Substitutions in a minibinder against a Streptomyces acyl carrier protein

The starting design is a 67-residue minibinder that lays two helices against its target, an acyl carrier protein from Streptomyces. The structures and changes in binding described here are computational predictions, not experimental observations.

Target sequence: MDVIEERVTGILSGQFKLKKEIITPEVTFQNLSFDSLVLIELSLVLEKEFQVVIEEGDLTDQLTVRELAELLTDKGAVA

Starting binder sequence: SVQMQIQRTKDDILALHSDLIAVTKMIKEAKRKGDPQRYIRDLEAEADDLRDAILELLPILYALQAQ

Co-folded model of the target and the binder:
């Protein structure tokens, strides 16, 4: 697990109250039961944490945790 | 009622988020066009205000839902 994946996992467990056992790189946000309001919250938290801009359509419930970490890296997020 | 307050707060968050999307698109276009940096900074400040407003409302919504 890369460092950005690890930080995303920490945000999900710490701020979104998910048990770390269900947070795998392959899990989708749909499987984590994220609705549209929770995805909005997540996007804002990630923008602040990683100093990136998350655009409309970037963060959907079909994205996996690994794909989110890849998206953040592509937008210039650093560990 | 609490239920009406919950729905109103959800609607407010969604409206602010729609505004944030619009302002973010304006920032992207302004940067592409080479618009003055002061104009871009003003738009970025507006986007930050919208982000702060949403993040302020979310814990209020969660507190209402916990009642």
């Amino acid at each position: 697990m890369d460092v950005i994946e690890e930080r995303v996992t920490g945000i999900l467990s710490g701020q979104f109250k998910l048990k770390k056992e269900i947070i795998t790189p392959e899990v989708t946000f749909q499987n984590l039961s994220f609705d549209s309001l929770v995805l909005i919250e997540l996007s804002l938290v990630l923008e602040k944490e990683f100093q990136v801009v998350i655009e409309e359509g970037d963060l959907t419930d079909q994205l996996t945790v690994r794909e989110l970490a890849e998206l953040l890296t592509d937008k210039g997020a650093v560990a | 009622s609490v239920q009406m307050q919950i729905q109103r707060t959800k609607d407010d968050i969604l409206a602010l988020h729609s505004d944030l999307i619009a302002v973010t698109k304006m920032i992207k276009e302004a940067k592409r066009k080479g618009d003055p940096q002061r104009y871009i900074r003003d738009l970025e400040a507006e986007a930050d205000d919208l982000r702060d407003a949403i993040l302020e409302l979310l814990p209020i919504l969660y507190a209402l839902q916990a009642q």

The binder covers a hydrophobic strip along a target helix, made of Leu37, Ile40 and Leu44 and bordered by glutamates. From the binder's first helix, Lys10, Ile13 and Leu14 gather around Leu37, and His17 rests on Ile40. Further along, this helix meets an acidic target loop, where binder Ile21 lies against Glu56, while Lys25 and Lys28 form salt bridges with Glu56 and Glu55, respectively.

From the binder's second helix, Arg51, Ile54 and Leu55 surround target Leu44, with Arg51 also pairing with Glu47. Binder Leu58 and Tyr62 lean on target Glu41, the tyrosine adding a hydrogen bond. Each design is made from, and compared with, the best so far, called the template.

Design 1. Combining p.Lys25Glu and p.Lys28Arg gives a design that scores far below the starting template. The lysines pair with target Glu56 and Glu55, but the variant cannot be placed reliably. Arginine keeps its positive charge, whereas Glu25 would face an acidic loop, so repulsion is a plausible cause, although neither substitution is tested alone.

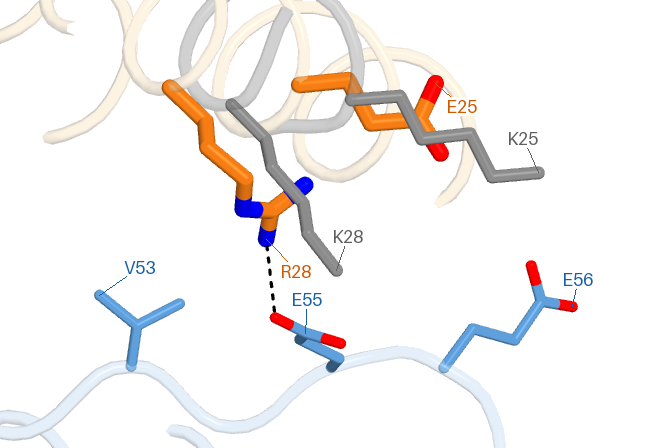
The p.Lys25Glu and p.Lys28Arg substitutions beside target Val53, Glu55 and Glu56, with old side chains gray, new ones orange and target residues blue. Here and below, any dashes link polar atoms that lie close in one sampled model; some don't hold up in repeat predictions, and the text doesn't count them.

Design 2. With p.Leu20Ala and p.Leu55Lys, the binder scores far below the template. In the template, binder Leu55 sits against target Leu44 and Leu20 just grazes it; the variant has no dependable pose. Trimming one leucine and putting a charge in place of the other probably spoils the nonpolar surroundings of Leu44.

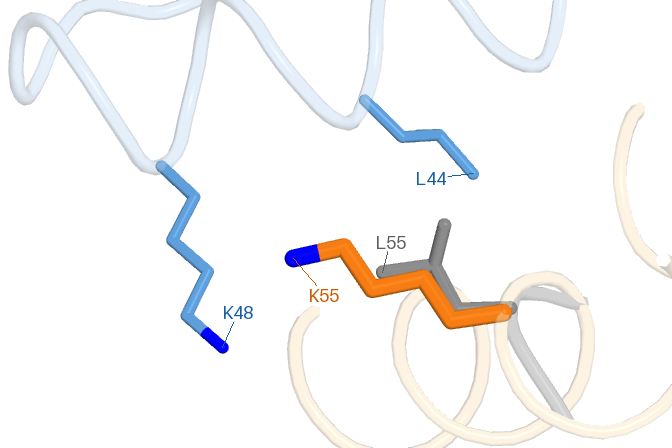
The p.Leu55Lys substitution near target Leu44 and Lys48, with the variant laid onto the earlier pose.

Design 3. The single substitution p.Thr24Met scores above the template. On the first helix, threonine only brushes target Val53, whereas methionine lies against Glu55. Its longer, flexible side chain presumably reaches the carbon stem of that glutamate, a nonpolar surface even in a charged residue. Met24 is carried forward.

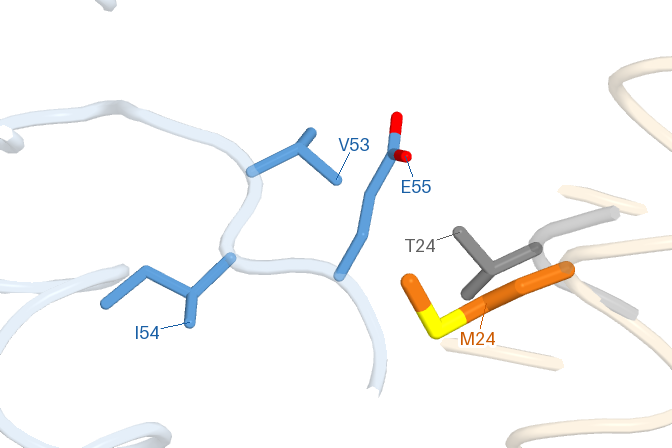
The p.Thr24Met substitution beside target Val53, Ile54 and Glu55.

Design 4. Introducing p.Leu20Trp leaves the design scoring far below the template. The leucine makes only glancing contact with target Leu44, and with tryptophan the binder's placement becomes uncertain. The indole may be too bulky here: a marginal contact need not mean there is room to fill.

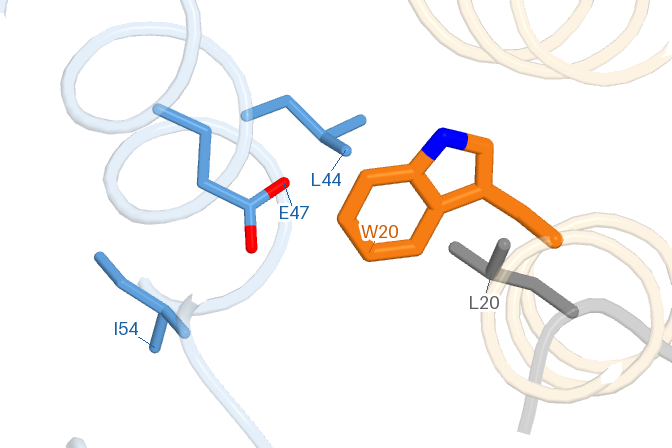
The p.Leu20Trp substitution with target Leu44, Glu47 and Ile54.

Design 5. The pair p.His17Met and p.Leu55Trp scores far below the template. There, binder His17 meets target Ile40, and Leu55 touches Leu44 and Lys48. No trustworthy arrangement emerges for the variant. Tryptophan could crowd the area around Leu44, but its effect cannot be separated from that of the methionine.

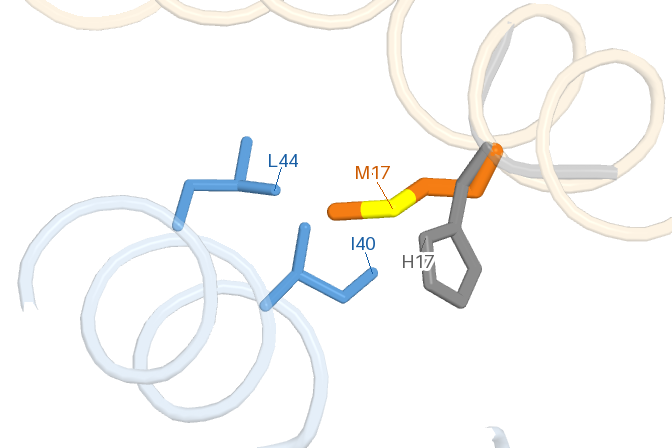
The p.His17Met substitution near target Ile40 and Leu44, with the variant superimposed on the earlier pose.

Design 6. Here p.Lys10Tyr accompanies p.Leu20Ala, and the result scores far below the template. Tyr10 touches target Leu37 as the lysine does, but Ala20 loses the leucine's faint contact with Leu44, and the binder shifts. Its Ile13 moves from Leu37 to Ile40, Leu14 leaves Leu37, and Lys25 meets Val53 and takes over the Glu55 salt bridge from Lys28. Leu20 may help hold the binder in position, though alanine there comes with another substitution both times.

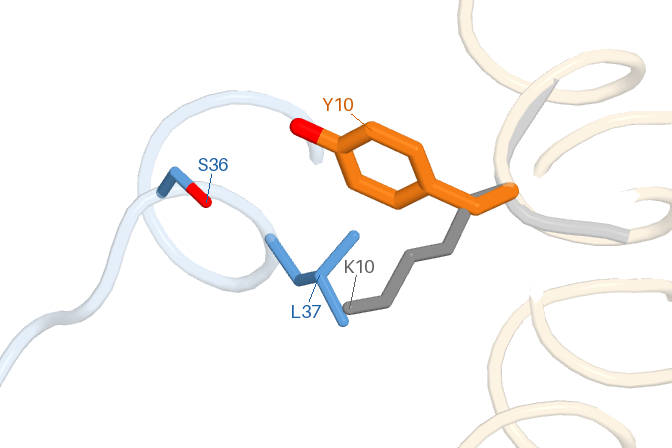
The p.Lys10Tyr substitution by target Ser36 and Leu37, with the old binder laid onto the new pose.

Design 7. Together, p.His17Val and p.Ile21Tyr score above the template. Both positions keep their target partners, Val17 against Ile40 and Tyr21 against Glu56, while binder Ile13 slips off Leu37. Valine offers isoleucine a nonpolar neighbor, and the tyrosine ring offers the glutamate a broader face; either might help. Both enter the template.

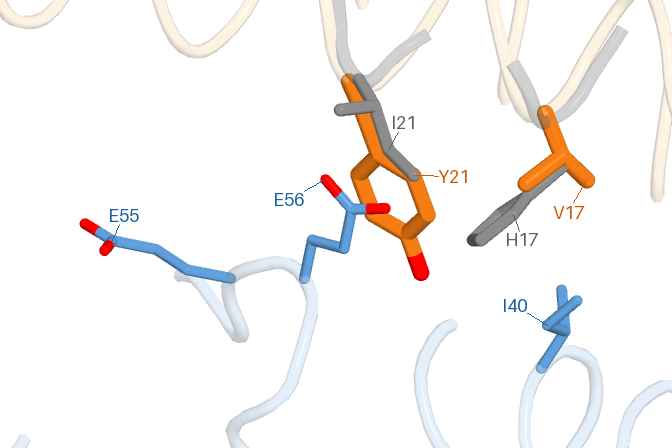
The p.His17Val and p.Ile21Tyr substitutions with target Ile40, Glu55 and Glu56.

Design 8. The reversion p.Tyr21Ile scores far below the template. Either residue lies against target Glu56, so the contacts alone do not explain the gap. Because Val17 stays, this comparison shows that Tyr21 matters in this background, perhaps because a flat ring covers the loop better than a short, branched side chain.

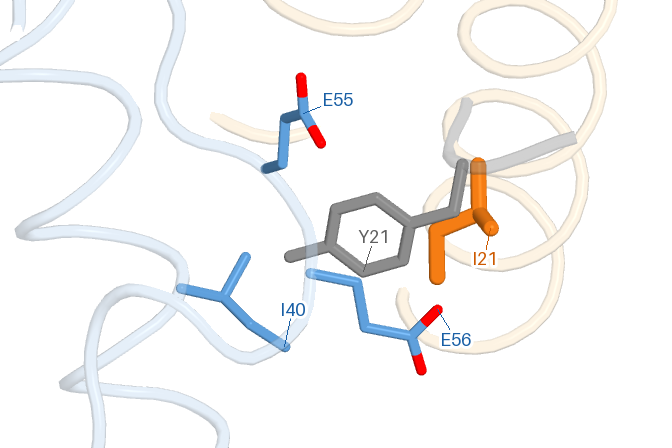
The p.Tyr21Ile substitution near target Ile40, Glu55 and Glu56.

Design 9. On the second helix, p.Leu58Phe scores above the template. Leucine reaches only target Glu41, while phenylalanine also spans Leu37 and Ile40. Binder Ile13 regains Leu37, and Lys28 loses its salt bridge to Glu55. Fuller coverage of the hydrophobic strip seems to outweigh that loss, and Phe58 is kept.

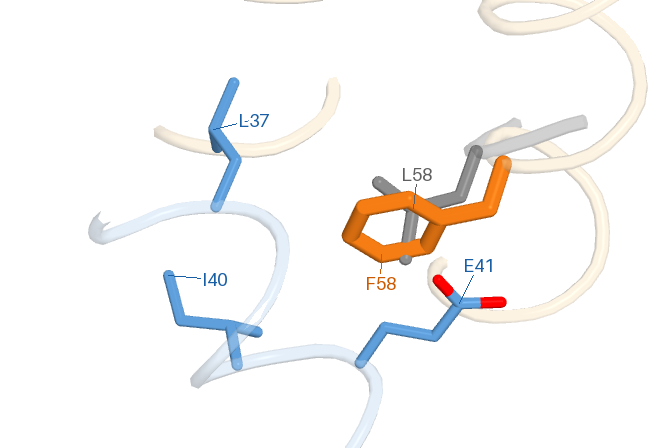
The p.Leu58Phe substitution with target Leu37, Ile40 and Glu41.

Design 10. A design carrying p.Leu14Tyr and p.Leu61Ile scores about level with the template. Tyr14 retains the leucine's contact with target Leu37, reaches Ile40 and hydrogen-bonds to Ser36, while position 61 only skims Leu37 either way. The added contacts bring no clear benefit, possibly because the new hydrogen bond merely replaces one with water. Neither substitution is kept.

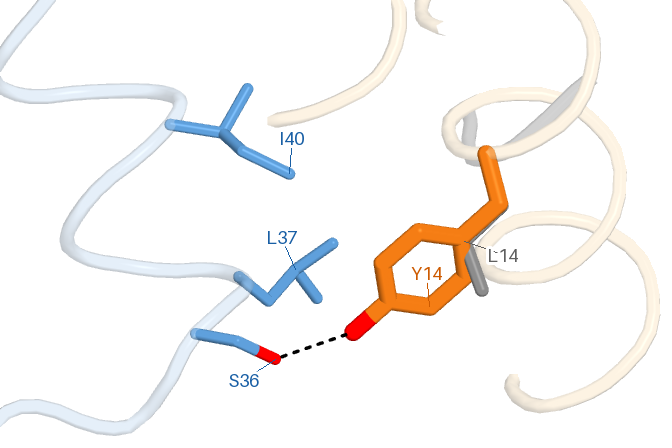
The p.Leu14Tyr substitution beside target Ser36, Leu37 and Ile40.

Design 11. With p.Phe58Ile, the design scores below the template. Isoleucine keeps target Glu41 but gives up Leu37 and Ile40, and binder Lys10 and Leu14 also part from Leu37. The salt bridge from binder Lys28 to Glu55 returns without making up the difference. Hydrophobicity alone appears insufficient without the ring's reach.

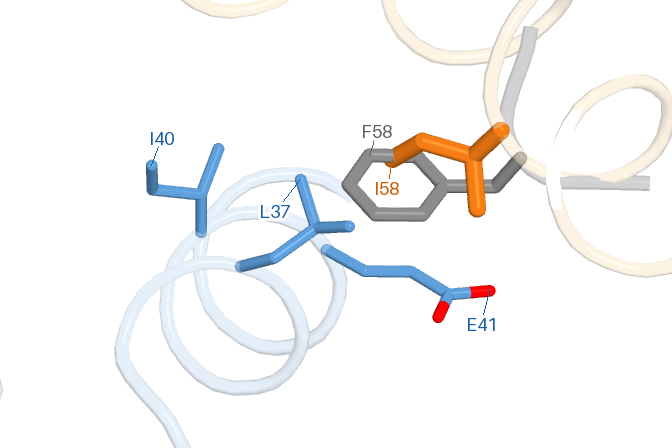
The p.Phe58Ile substitution near target Leu37, Ile40 and Glu41.

Design 12. The binder substitution p.Ile54Val scores much the same as the template. Valine still rests against target Leu44, which suggests that the extra carbon of isoleucine adds little to this nonpolar contact. The template retains Ile54.

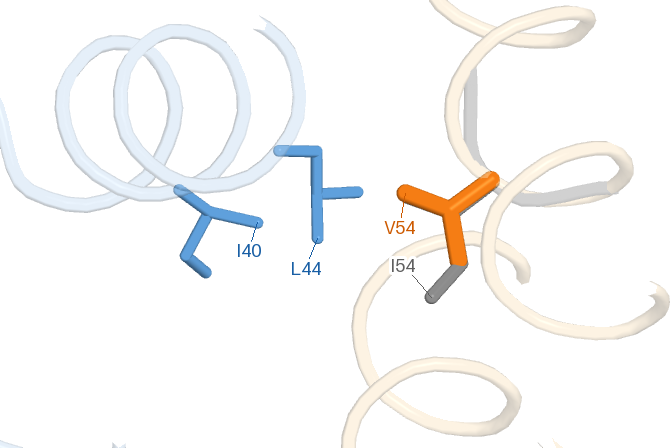
The binder's p.Ile54Val substitution with target Ile40 and Leu44.

Design 13. When p.Tyr21Ile is paired with p.Arg51Lys, the design scores below the template. Ile21 still meets target Glu56. Lys51 preserves the Leu44 contact and Glu47 salt bridge, but not arginine's close packing along Glu47. At target Glu55, binder Met24 loses contact and Lys28 regains its salt bridge. Given design 8, removing the tyrosine could account for the decline, leaving the lysine's own effect unresolved.

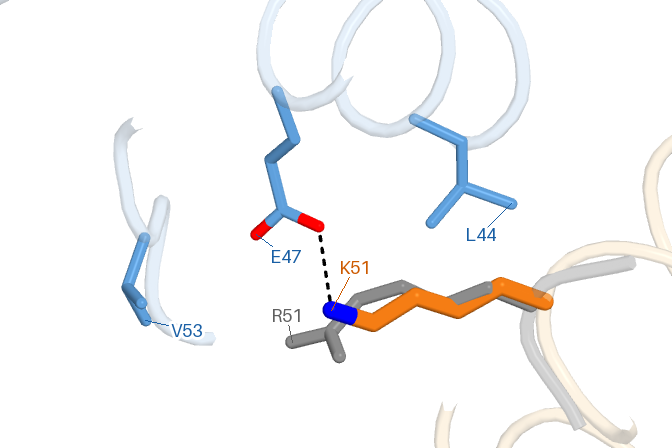
The p.Arg51Lys substitution beside target Leu44, Glu47 and Val53.

Design 14. Next, p.Tyr21Trp scores on a par with the template. Tryptophan lies against target Glu56 as tyrosine does, and binder Lys28 pairs with Glu55 again. This points to a broad aromatic face, more than the tyrosine hydroxyl, as the useful feature. Tyr21 stays.

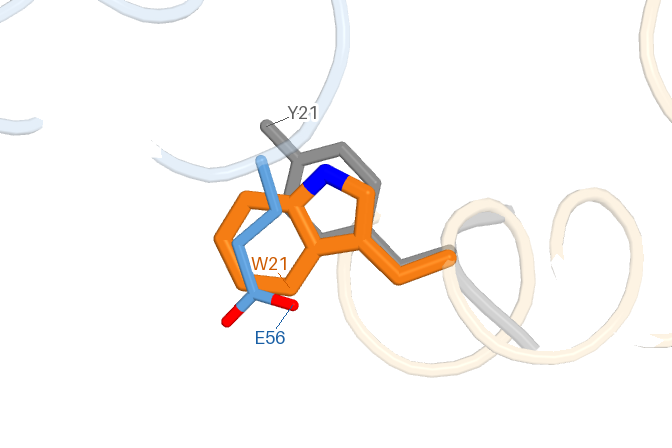
The p.Tyr21Trp substitution next to target Glu56.

Design 15. The design with p.Phe58Gln scores far below the template. Glutamine stays against target Glu41 and hydrogen-bonds to the Leu37 backbone, but the ring's nonpolar contacts with Leu37 and Ile40 disappear. Binder Ile13 also leaves Leu37 and Arg51 fits less closely against Glu47, while Lys28 recovers its bridge to Glu55. A polar amide is apparently a poor cover for this strip, even when it finds a hydrogen bond.

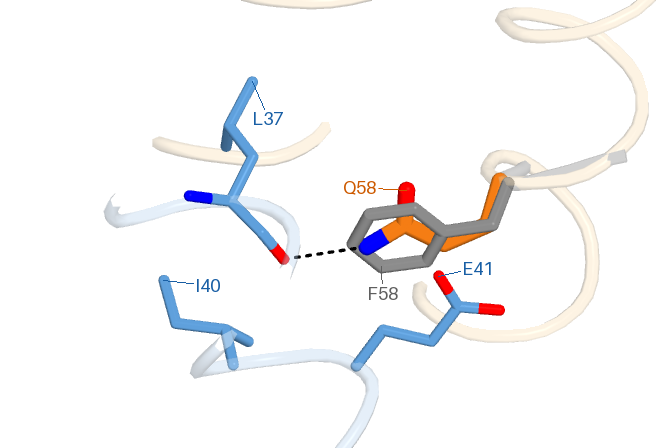
The p.Phe58Gln substitution with target Leu37, Ile40 and Glu41.

Design 16. Made together, p.Val17Phe and p.Arg51His score below the template. Phe17 keeps the contact with target Ile40. His51 touches Leu44 and Lys48 and hydrogen-bonds to Glu47 and the Leu44 backbone, but the Glu47 salt bridge is gone. Binder Tyr21 gains a hydrogen bond to the backbone of target Ile54 and meets Glu55, which Met24 leaves. The cost may come from placing a mostly neutral histidine opposite a glutamate, from extra bulk at position 17, or both.

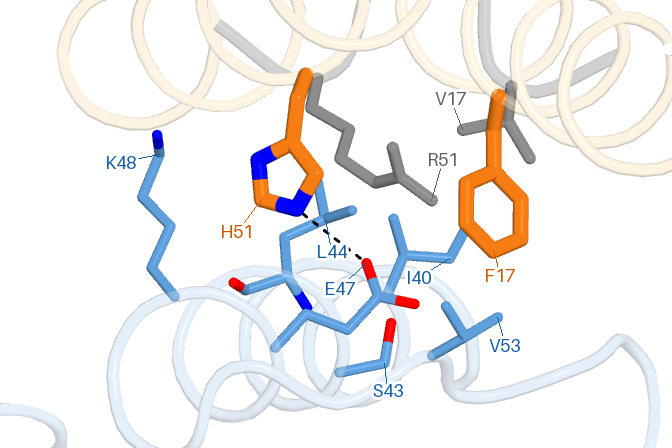
The p.Val17Phe and p.Arg51His substitutions among target Ile40, Ser43, Leu44, Glu47, Lys48 and Val53.

The best overall is design 9, which carries p.His17Val, p.Ile21Tyr, p.Thr24Met and p.Leu58Phe. It scores far above the starting design, and its interface is predicted with confidence.

Final binder sequence: SVQMQIQRTKDDILALVSDLYAVMKMIKEAKRKGDPQRYIRDLEAEADDLRDAILELFPILYALQAQ

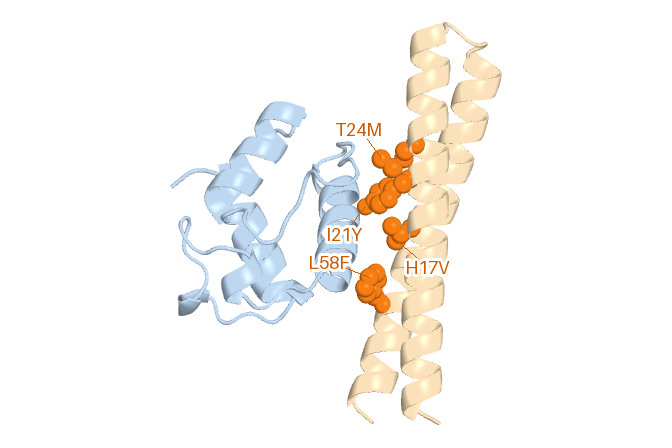
The whole final complex, with the target pale blue, the binder pale orange and side chains that differ from the start as orange spheres.

Against this target, the predictions favor a well-fitted nonpolar cover for Leu37, Ile40 and Leu44. At binder position 58, phenylalanine does better than leucine, isoleucine or glutamine. Binder Lys10, Ile13 and Leu14 enclose Leu37, Val17 meets Ile40, and Ile54 and Leu55 cover Leu44, with valine serving about equally at 54. Along the target's acidic loop, the preference is for tyrosine or tryptophan at binder position 21 and methionine at 24.

Around this core, the favored design pairs binder Arg51 with target Glu47, Asp52 with Lys48, and Tyr62 with Glu41, though none of these is tested in isolation. The salt bridge from binder Lys28 appears dispensable. The predictions argue against trading aromatic coverage for a hydrogen bond and against tryptophan at position 20. More tentatively, since the evidence comes from paired substitutions, they disfavor alanine at 20, an acid at 25, and lysine or tryptophan at 55.